Designing a minibinder for a core-binding domain protein

The target is a core-binding (CB) domain-containing protein from Hyphomicrobiales, possibly just one domain of it. The site combines helical surfaces, carrying both hydrophobic and charged side chains, with a loop rich in small residues.

Target sequence: MKLIDVIDAYLSLQLSLGMRFESAHRLLRQFARAMGDVRMDEIRPQNVAEFLRGAGPLSATWALKHSVLSGLYRFAIAIQLVNGR

Starting minibinder, 83 residues: MSKEILEGLENLMKKKLPSPEEFEKFKEKLVKYYVNDGFVESEEKAESILKNLDREALILDLKYYAEEDEEFYEDIVKLLNEN

The predicted pose of the binder on its target:
């Protein structure tokens, strides 16, 4: 499943739950630009580590990126289980 | 570095930052912002992320946001100014 399609589905879920999801969505769009036109399963751990590090050790920013990406990946796993039944 | 970044940093450096008590109230607002935007799943998680944030770390984060996500930068500065 393409990364951008997972992000779009995750946005729809967050909005349906009442989340604003503006800043977190822009962060996920930055992640998509950094990864390129790829499937979720093509993303390597080192690419994620590089995105988390960004321009330097920004402690609050690193933790925010990690939290948003963790949520995206948990969502991706959940939709794979539903669709793969 | 853009002119808006320099102006924002200069305002923080001129002690336009809230007092220590006001800075902790700012962090409380930021916790709610993180949860409401969907960055984190709970206030406890957001509080954990922010517990070591100080004024200098905030300036560095704002410099990054001004270059990478200007809308987020503006949201954070707005929260600072709301007290």
């Amino acid at each position: 499943m393409k990364l951008i399609d997972v992000i779009d589905a995750y946005l729809s879920l967050q909005l349906s739950l009442g989340m604003r999801f503006e800043s977190a969505h822009r962060l996920l769009r930055q992640f998509a630009r950094a990864m390129g036109d790829v499937r979720m399963d093509e993303i390597r751990p080192q690419n994620v580590a590089e995105f988390l590090r960004g321009a330097g050790p920004l402690s609050a920013t690193w933790a925010l990126k990690h939290s948003v990406l963790s949520g995206l990946y948990r969502f991706a796993i959940a939709i794979q289980l539903v669709n793969g039944r | 570095m853009s002119k808006e970044i320099l102006e924002g940093l200069e305002n923080l450096m001129k002690k336009k930052l809230p007092s220590p008590e006001e800075f902790e109230k700012f962090k409380e607002k930021l916790v709610k912002y993180y949860v409401n935007d969907g960055f984190v799943e709970s206030e406890e998680k957001a509080e954990s992320i922010l517990k070591n944030l100080d004024r200098e770390a905030l300036i560095l984060d704002l410099k990054y946001y001004a270059e990478e996500d200007e809308e987020f930068y503006e949201d954070i500065v707005k929260l600072l100014n709301e007290n």

Every structure and outcome here is computed, and nothing is measured. Each mutant carries one binder mutation and is compared with the parent, the best design so far.

1. What does I49→V, in the binder's third helix, do? Prediction: The mutant ranks lower. Isoleucine rests against target A60 and A63, whereas with valine the complex cannot be modelled confidently. Alanines offer very little side chain, so the binder may need the longer residue to meet them well.

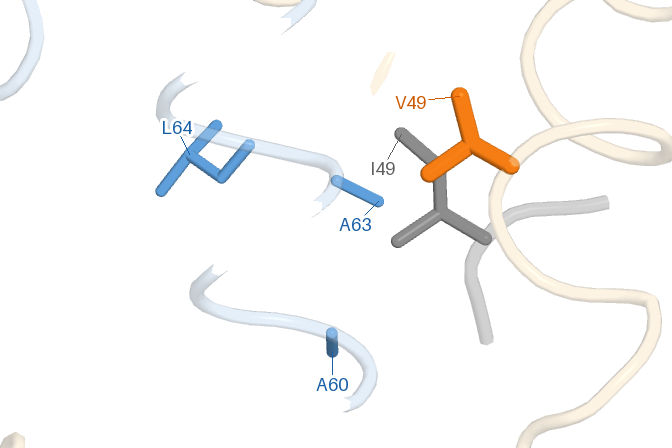
I49→V beside target A60, A63 and L64, with the old side chain gray, the new one orange and target residues blue. Each close-up shows one of several predicted models, with close polar atoms joined by dashes; the text follows the consensus of the predictions, so the two can differ.

2. How does K45→R, also in helix 3, compare? Prediction: The two rank about level, and the parent stays. Lysine only grazes target S67, and arginine finds no lasting partner. Exchanging one long, positive side chain for another seems to matter little at this fringe.

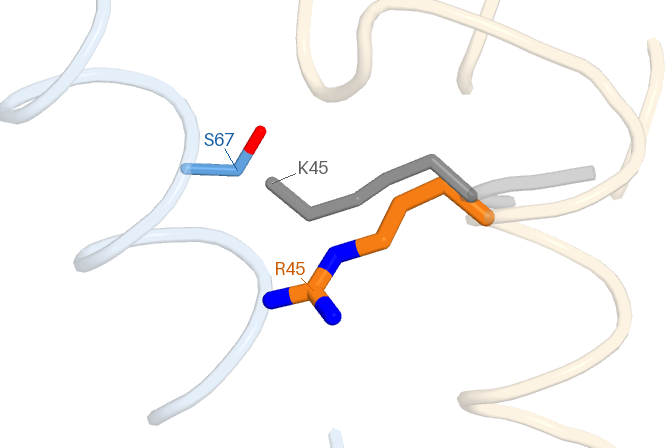
K45→R near target S67.

3. What happens with Y34→R in helix 2? Prediction: It comes out behind. The tyrosine ring lies against target L64, while the arginine mutant has no reliable placement. A flexible, charged side chain is probably a poor substitute for an aromatic ring over leucine.

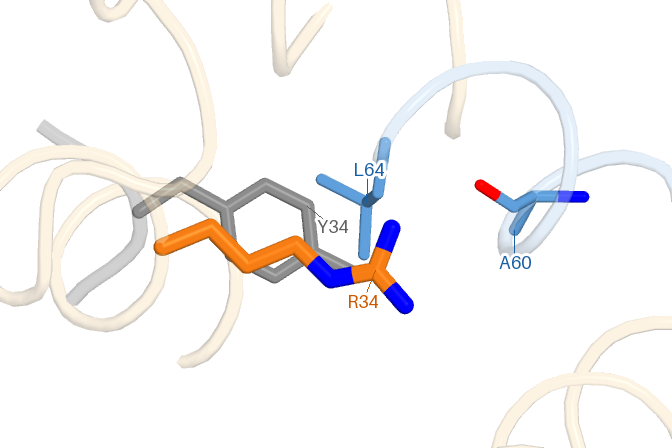
Y34→R laid onto the parent's pose, with target A60 and L64.

4. How does D69→N, in the loop after helix 4, fare? Prediction: It ranks below the parent. Aspartate forms a salt bridge with target R26, and with asparagine the docking becomes uncertain. Since the two residues are similar in size, the lost negative charge is the likely cause.

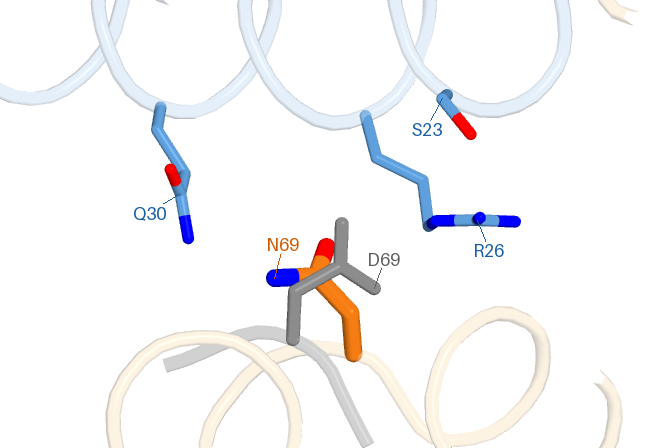
D69→N with target S23, R26 and Q30.

5. What about Y33→E in helix 2? Prediction: The parent stays ahead. Tyrosine hydrogen-bonds to target S23, but the mutant yields no dependable arrangement. Glutamate lacks both the ring and the donor hydroxyl, and it adds a charge; any of these could be responsible.

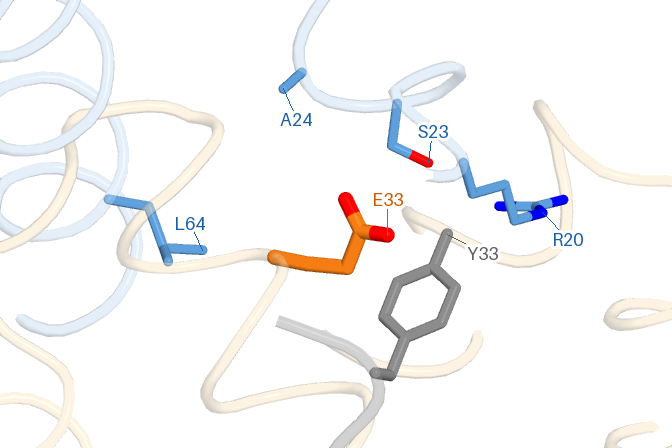
Y33→E laid onto the parent's pose, with target R20, S23, A24 and L64.

6. What follows from Y64→N in helix 4? Prediction: The mutant ranks higher and becomes the parent. Tyrosine leans on target L58, while asparagine has no consistent contact in this model. Elsewhere, binder D37 now packs against target R20, and binder Y65 against target K65. Removing the bulky ring may let the rest of the interface settle closer.

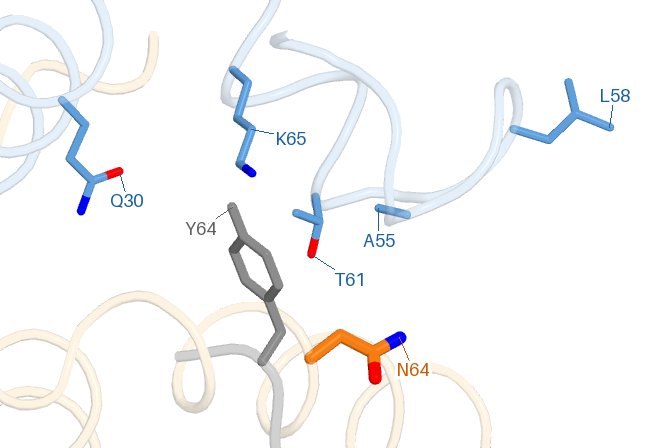
Y64→N with target Q30, A55, L58, T61 and K65.

7. How does I49→V in helix 3 do on this new parent? Prediction: Again it falls behind. This time valine keeps isoleucine's contacts with target A60 and A63 and also touches target L64. The contacts do not explain the drop, but both backgrounds favor isoleucine.

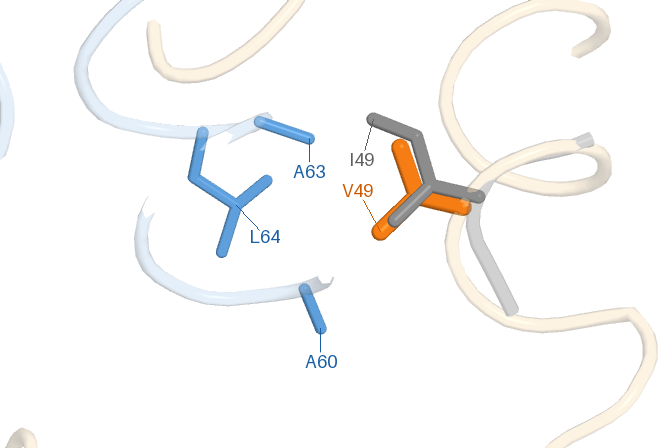
I49→V with target A60, A63 and L64.

8. What is the effect of G38→N, in the loop after helix 2? Prediction: The design ranks far lower. Glycine brushes target M19, F21, A24 and V68, and asparagine leaves the binder without a convincing position. There may be no room for a side chain here, or the turn may need backbone angles that glycine adopts most easily.

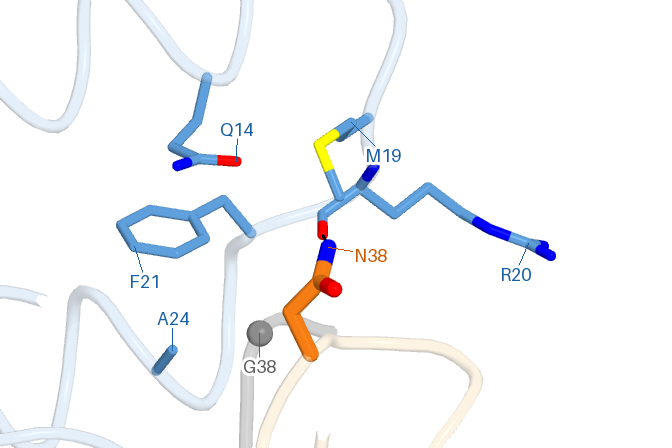
G38→N with target Q14, M19, R20, F21 and A24.

9. What does D37→E, at the end of helix 2, change? Prediction: It comes out far ahead and is carried forward. Both residues pack against target S23, hydrogen-bond to it and its backbone, and form a backbone-to-backbone bond with target A24. Glutamate gives up the packing and salt bridge with target R20. Binder D75 also loses its salt bridge to that arginine, and binder N36 its backbone bonds to target R20 and F21. These losses do not explain the gain, though the extra methylene may allow a more relaxed hold on the serine.

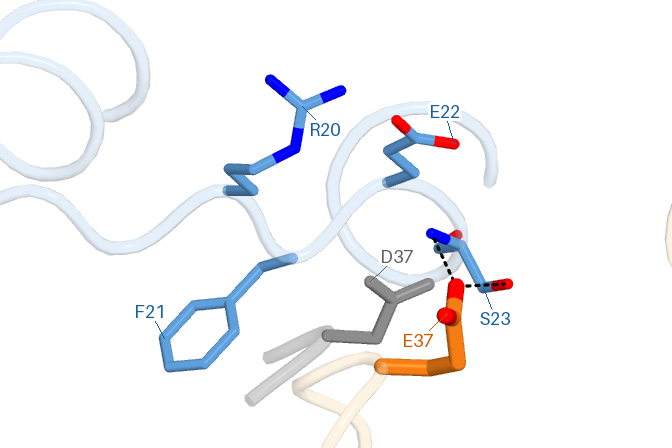
D37→E with target R20, F21, E22 and S23.

10. And the same substitution in helix 4, D61→E? Prediction: This one ranks lower. Aspartate hydrogen-bonds to the backbone of target S59, A60 and T61, and to the threonine's side chain. This resembles a cap on the start of a target helix, where exposed NH groups welcome a negative charge. Glutamate keeps these bonds, but trades packing on target T61 for target L58, which binder N64 now touches too. Its extra length probably shifts the fit.

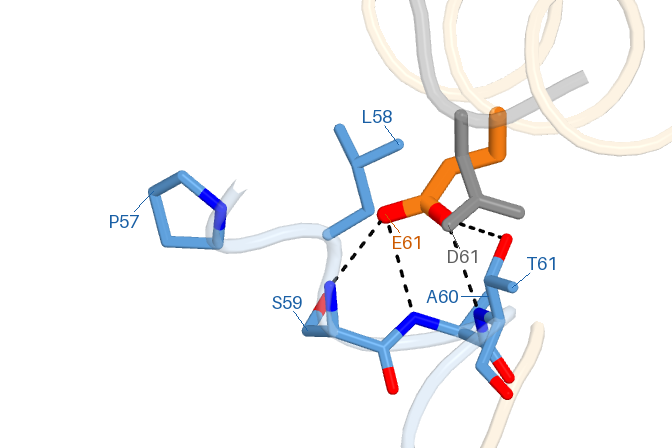
D61→E with target P57, L58, S59, A60 and T61.

11. Where does D61→S place the design? Prediction: Far behind the parent. Aspartate's bonds to target S59, A60 and T61 give way to an uncertain complex. A short, neutral side chain with a single hydroxyl presumably cannot replace that carboxylate network.

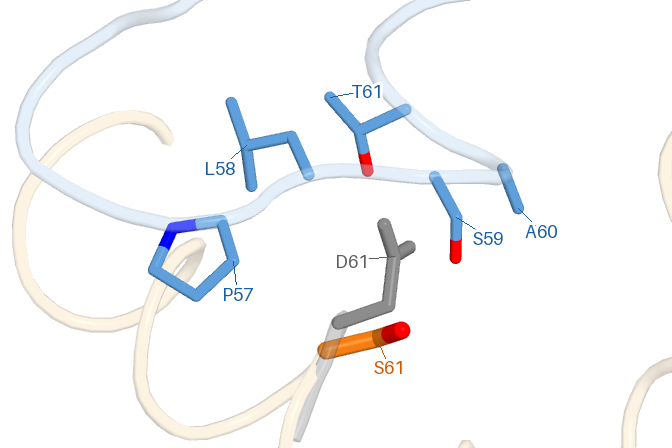
D61→S laid onto the parent's pose, with target P57 through T61.

12. What comes of P18→K, in the loop before helix 2? Prediction: The mutant ranks far higher and takes over as parent. Neither residue makes a stable contact with the target. Binder D61 gains packing against target S59, while binder Y33 loses its hydrogen bond to target S23. Such small shifts hardly account for the result; an indirect effect of loop flexibility or charge is possible.

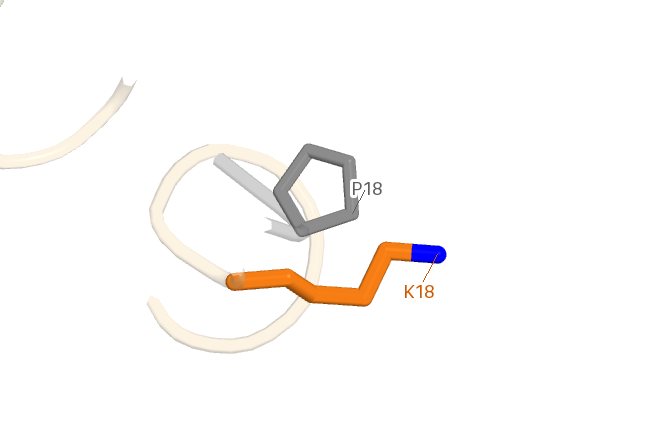
P18→K, with no target residue close enough to draw.

13. How does D61→N in helix 4 turn out? Prediction: It ranks far lower. The parent's aspartate packs against and bonds to target S59, A60 and T61, but the mutant cannot be placed reliably. Asparagine keeps the size while losing the charge and replacing an acceptor oxygen with a donor. Together with the glutamate and serine mutants, this suggests that charge matters most here, and length next.

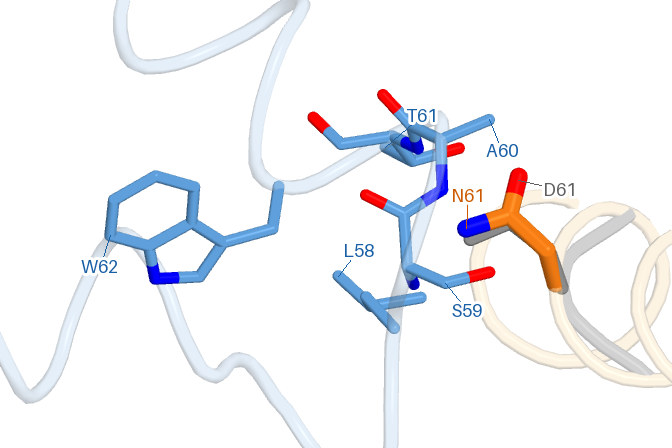
D61→N laid onto the parent's pose, with target L58 through W62.

14. What if N64→Y restores the original residue in helix 4? Prediction: The reversal comes out behind. In the current parent, asparagine touches target G56 and hydrogen-bonds to the backbone of target P57. Tyrosine touches both without making that bond. Binder E68 gains packing on target A55, but binder D61 loses its bond to the target S59 backbone. A small polar residue seems to fit this loop better.

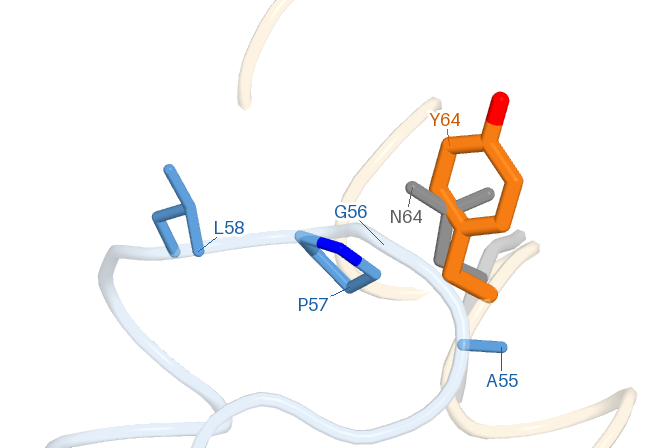
N64→Y with target A55, G56, P57 and L58.

15. How does N64→F compare with the parent? Prediction: It also ranks lower. Phenylalanine lies against target L58 in place of asparagine's contacts with target G56 and P57. Packing is lost between binder D61 and target S59, and between binder Y65 and target K65. Both aromatic rings appear to disturb neighboring contacts.

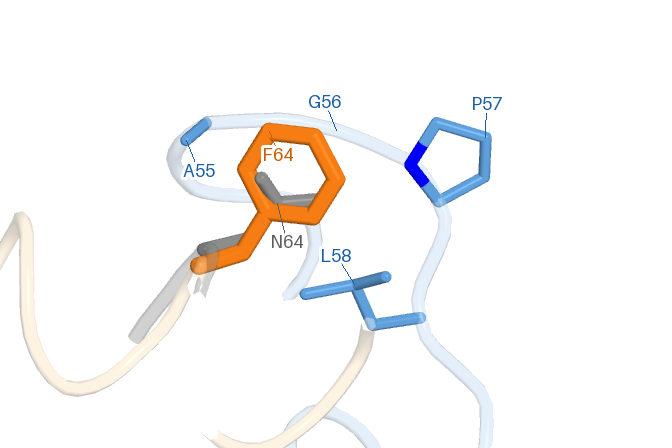
N64→F with target A55, G56, P57 and L58.

16. What does E68→H do at the end of helix 4? Prediction: The mutant trails the parent. Glutamate touches target G54, bonds to the target A55 backbone and forms a salt bridge with target K65; histidine merely skims target Q30. Binder D61 loses its backbone bond and packing with target S59, and binder N64 its bond to target P57. The carboxylate probably helps hold this helix along the target loop.

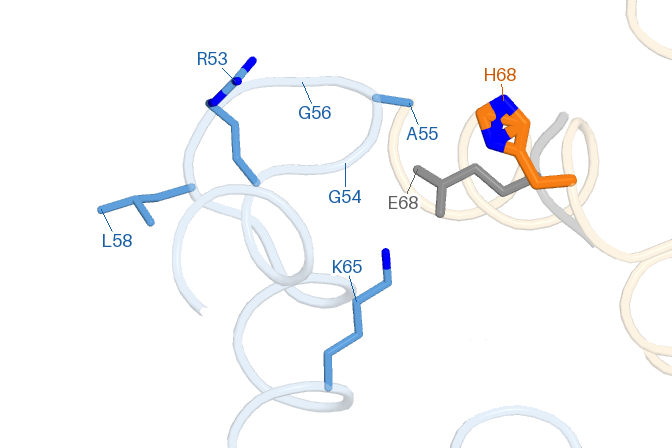
E68→H with target R53, G54, A55, G56, L58 and K65.

17. What about F39→W, in the loop after helix 2? Prediction: It lands far behind. Phenylalanine packs against target S23 and L64, and its backbone bonds to target S67. Tryptophan retains all this, hydrogen-bonds to target S23 and reaches target L27, K65 and V68, while binder I49 picks up target L64. The added contacts leave the fall unexplained, although accommodating the larger ring may carry a cost.

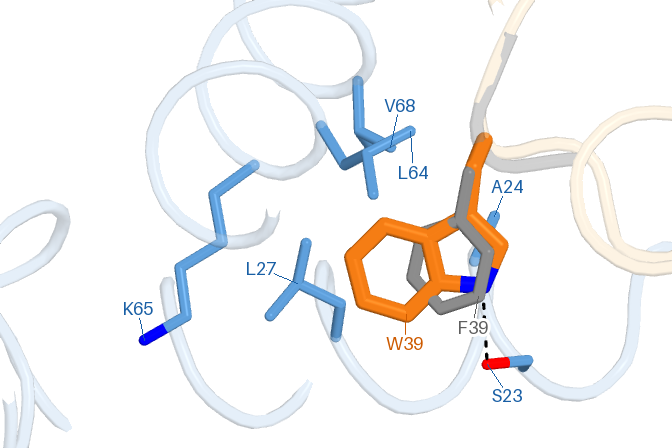
F39→W with target S23, A24, L27, L64, K65 and V68.

18. What if E37→D returns helix 2 to its starting sequence? Prediction: The design ranks far lower. Aspartate regains the salt bridge with target R20, but loses the bond to the target S23 backbone and sits near the like charge of target E22. Binder D61 and N64 also lose their bonds to the backbone of target S59 and P57, respectively. The shorter acid may draw the binder into a less favorable position.

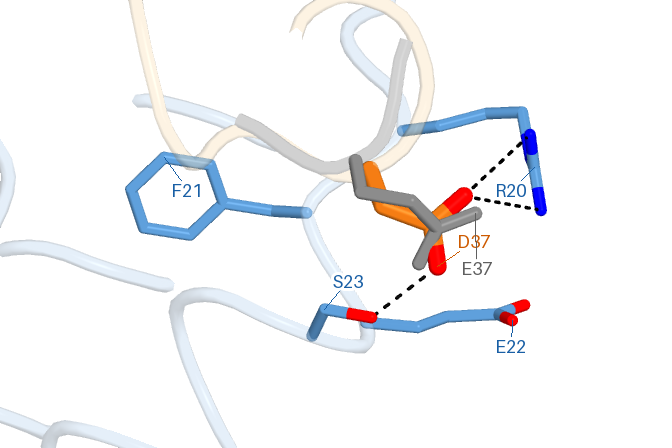
E37→D with target R20, F21, E22 and S23.

19. How does Y65→W in helix 4 fare? Prediction: It comes out far behind. Tyrosine lies against target T61 and K65, tryptophan against target T61 and L64. Binder F39 and I49 gain packing on target V68 and L64, respectively. Binder D61 exchanges its backbone bond and packing with target S59 for a side-chain bond, and binder N64 loses its bond to target P57. The larger ring seems to add hydrophobic contact at the expense of the hold on the loop.

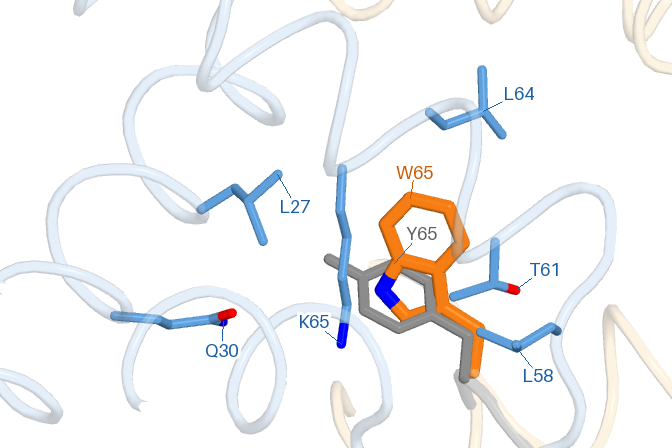
Y65→W with target L27, Q30, L58, T61, L64 and K65.

The best design overall is mutant 12, combining Y64→N, D37→E and P18→K. It ranks far higher than the start, and its interface is predicted with confidence.

Final sequence: MSKEILEGLENLMKKKLKSPEEFEKFKEKLVKYYVNEGFVESEEKAESILKNLDREALILDLKNYAEEDEEFYEDIVKLLNEN

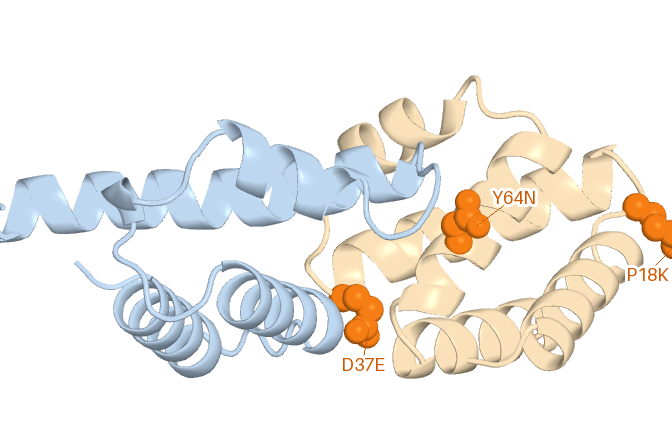
The final complex, with the target pale blue, the binder pale orange and side chains that differ from the start as orange spheres.

What does this target want from a binder? Along the target loop and the start of the next helix, the predictions favor polar side chains that bond to exposed backbone. Binder D61 meets target S59 through T61, binder N64 meets target P57, and binder E68 meets target A55 while pairing with target K65. Acids are favored elsewhere too: glutamate at binder position 37 against target S23, and aspartate at 69 against target R26. Binder E71 and E41 form salt bridges with target R26 and R74, respectively, though neither is tested by mutation.

For packing, the predictions favor binder Y34 and F39 over target L64, binder I49 over target A60 and A63, and binder Y65 against target T61 and K65. They also prefer binder G38, Y33 and, away from the interface, K18. The binder changes they disfavor are tryptophan at 39 or 65, an aromatic ring at 64, a charged replacement for tyrosine at 33 or 34, a shorter side chain at 37 or 49, a longer one at 61, and loss of the negative charge at 61, 68 or 69.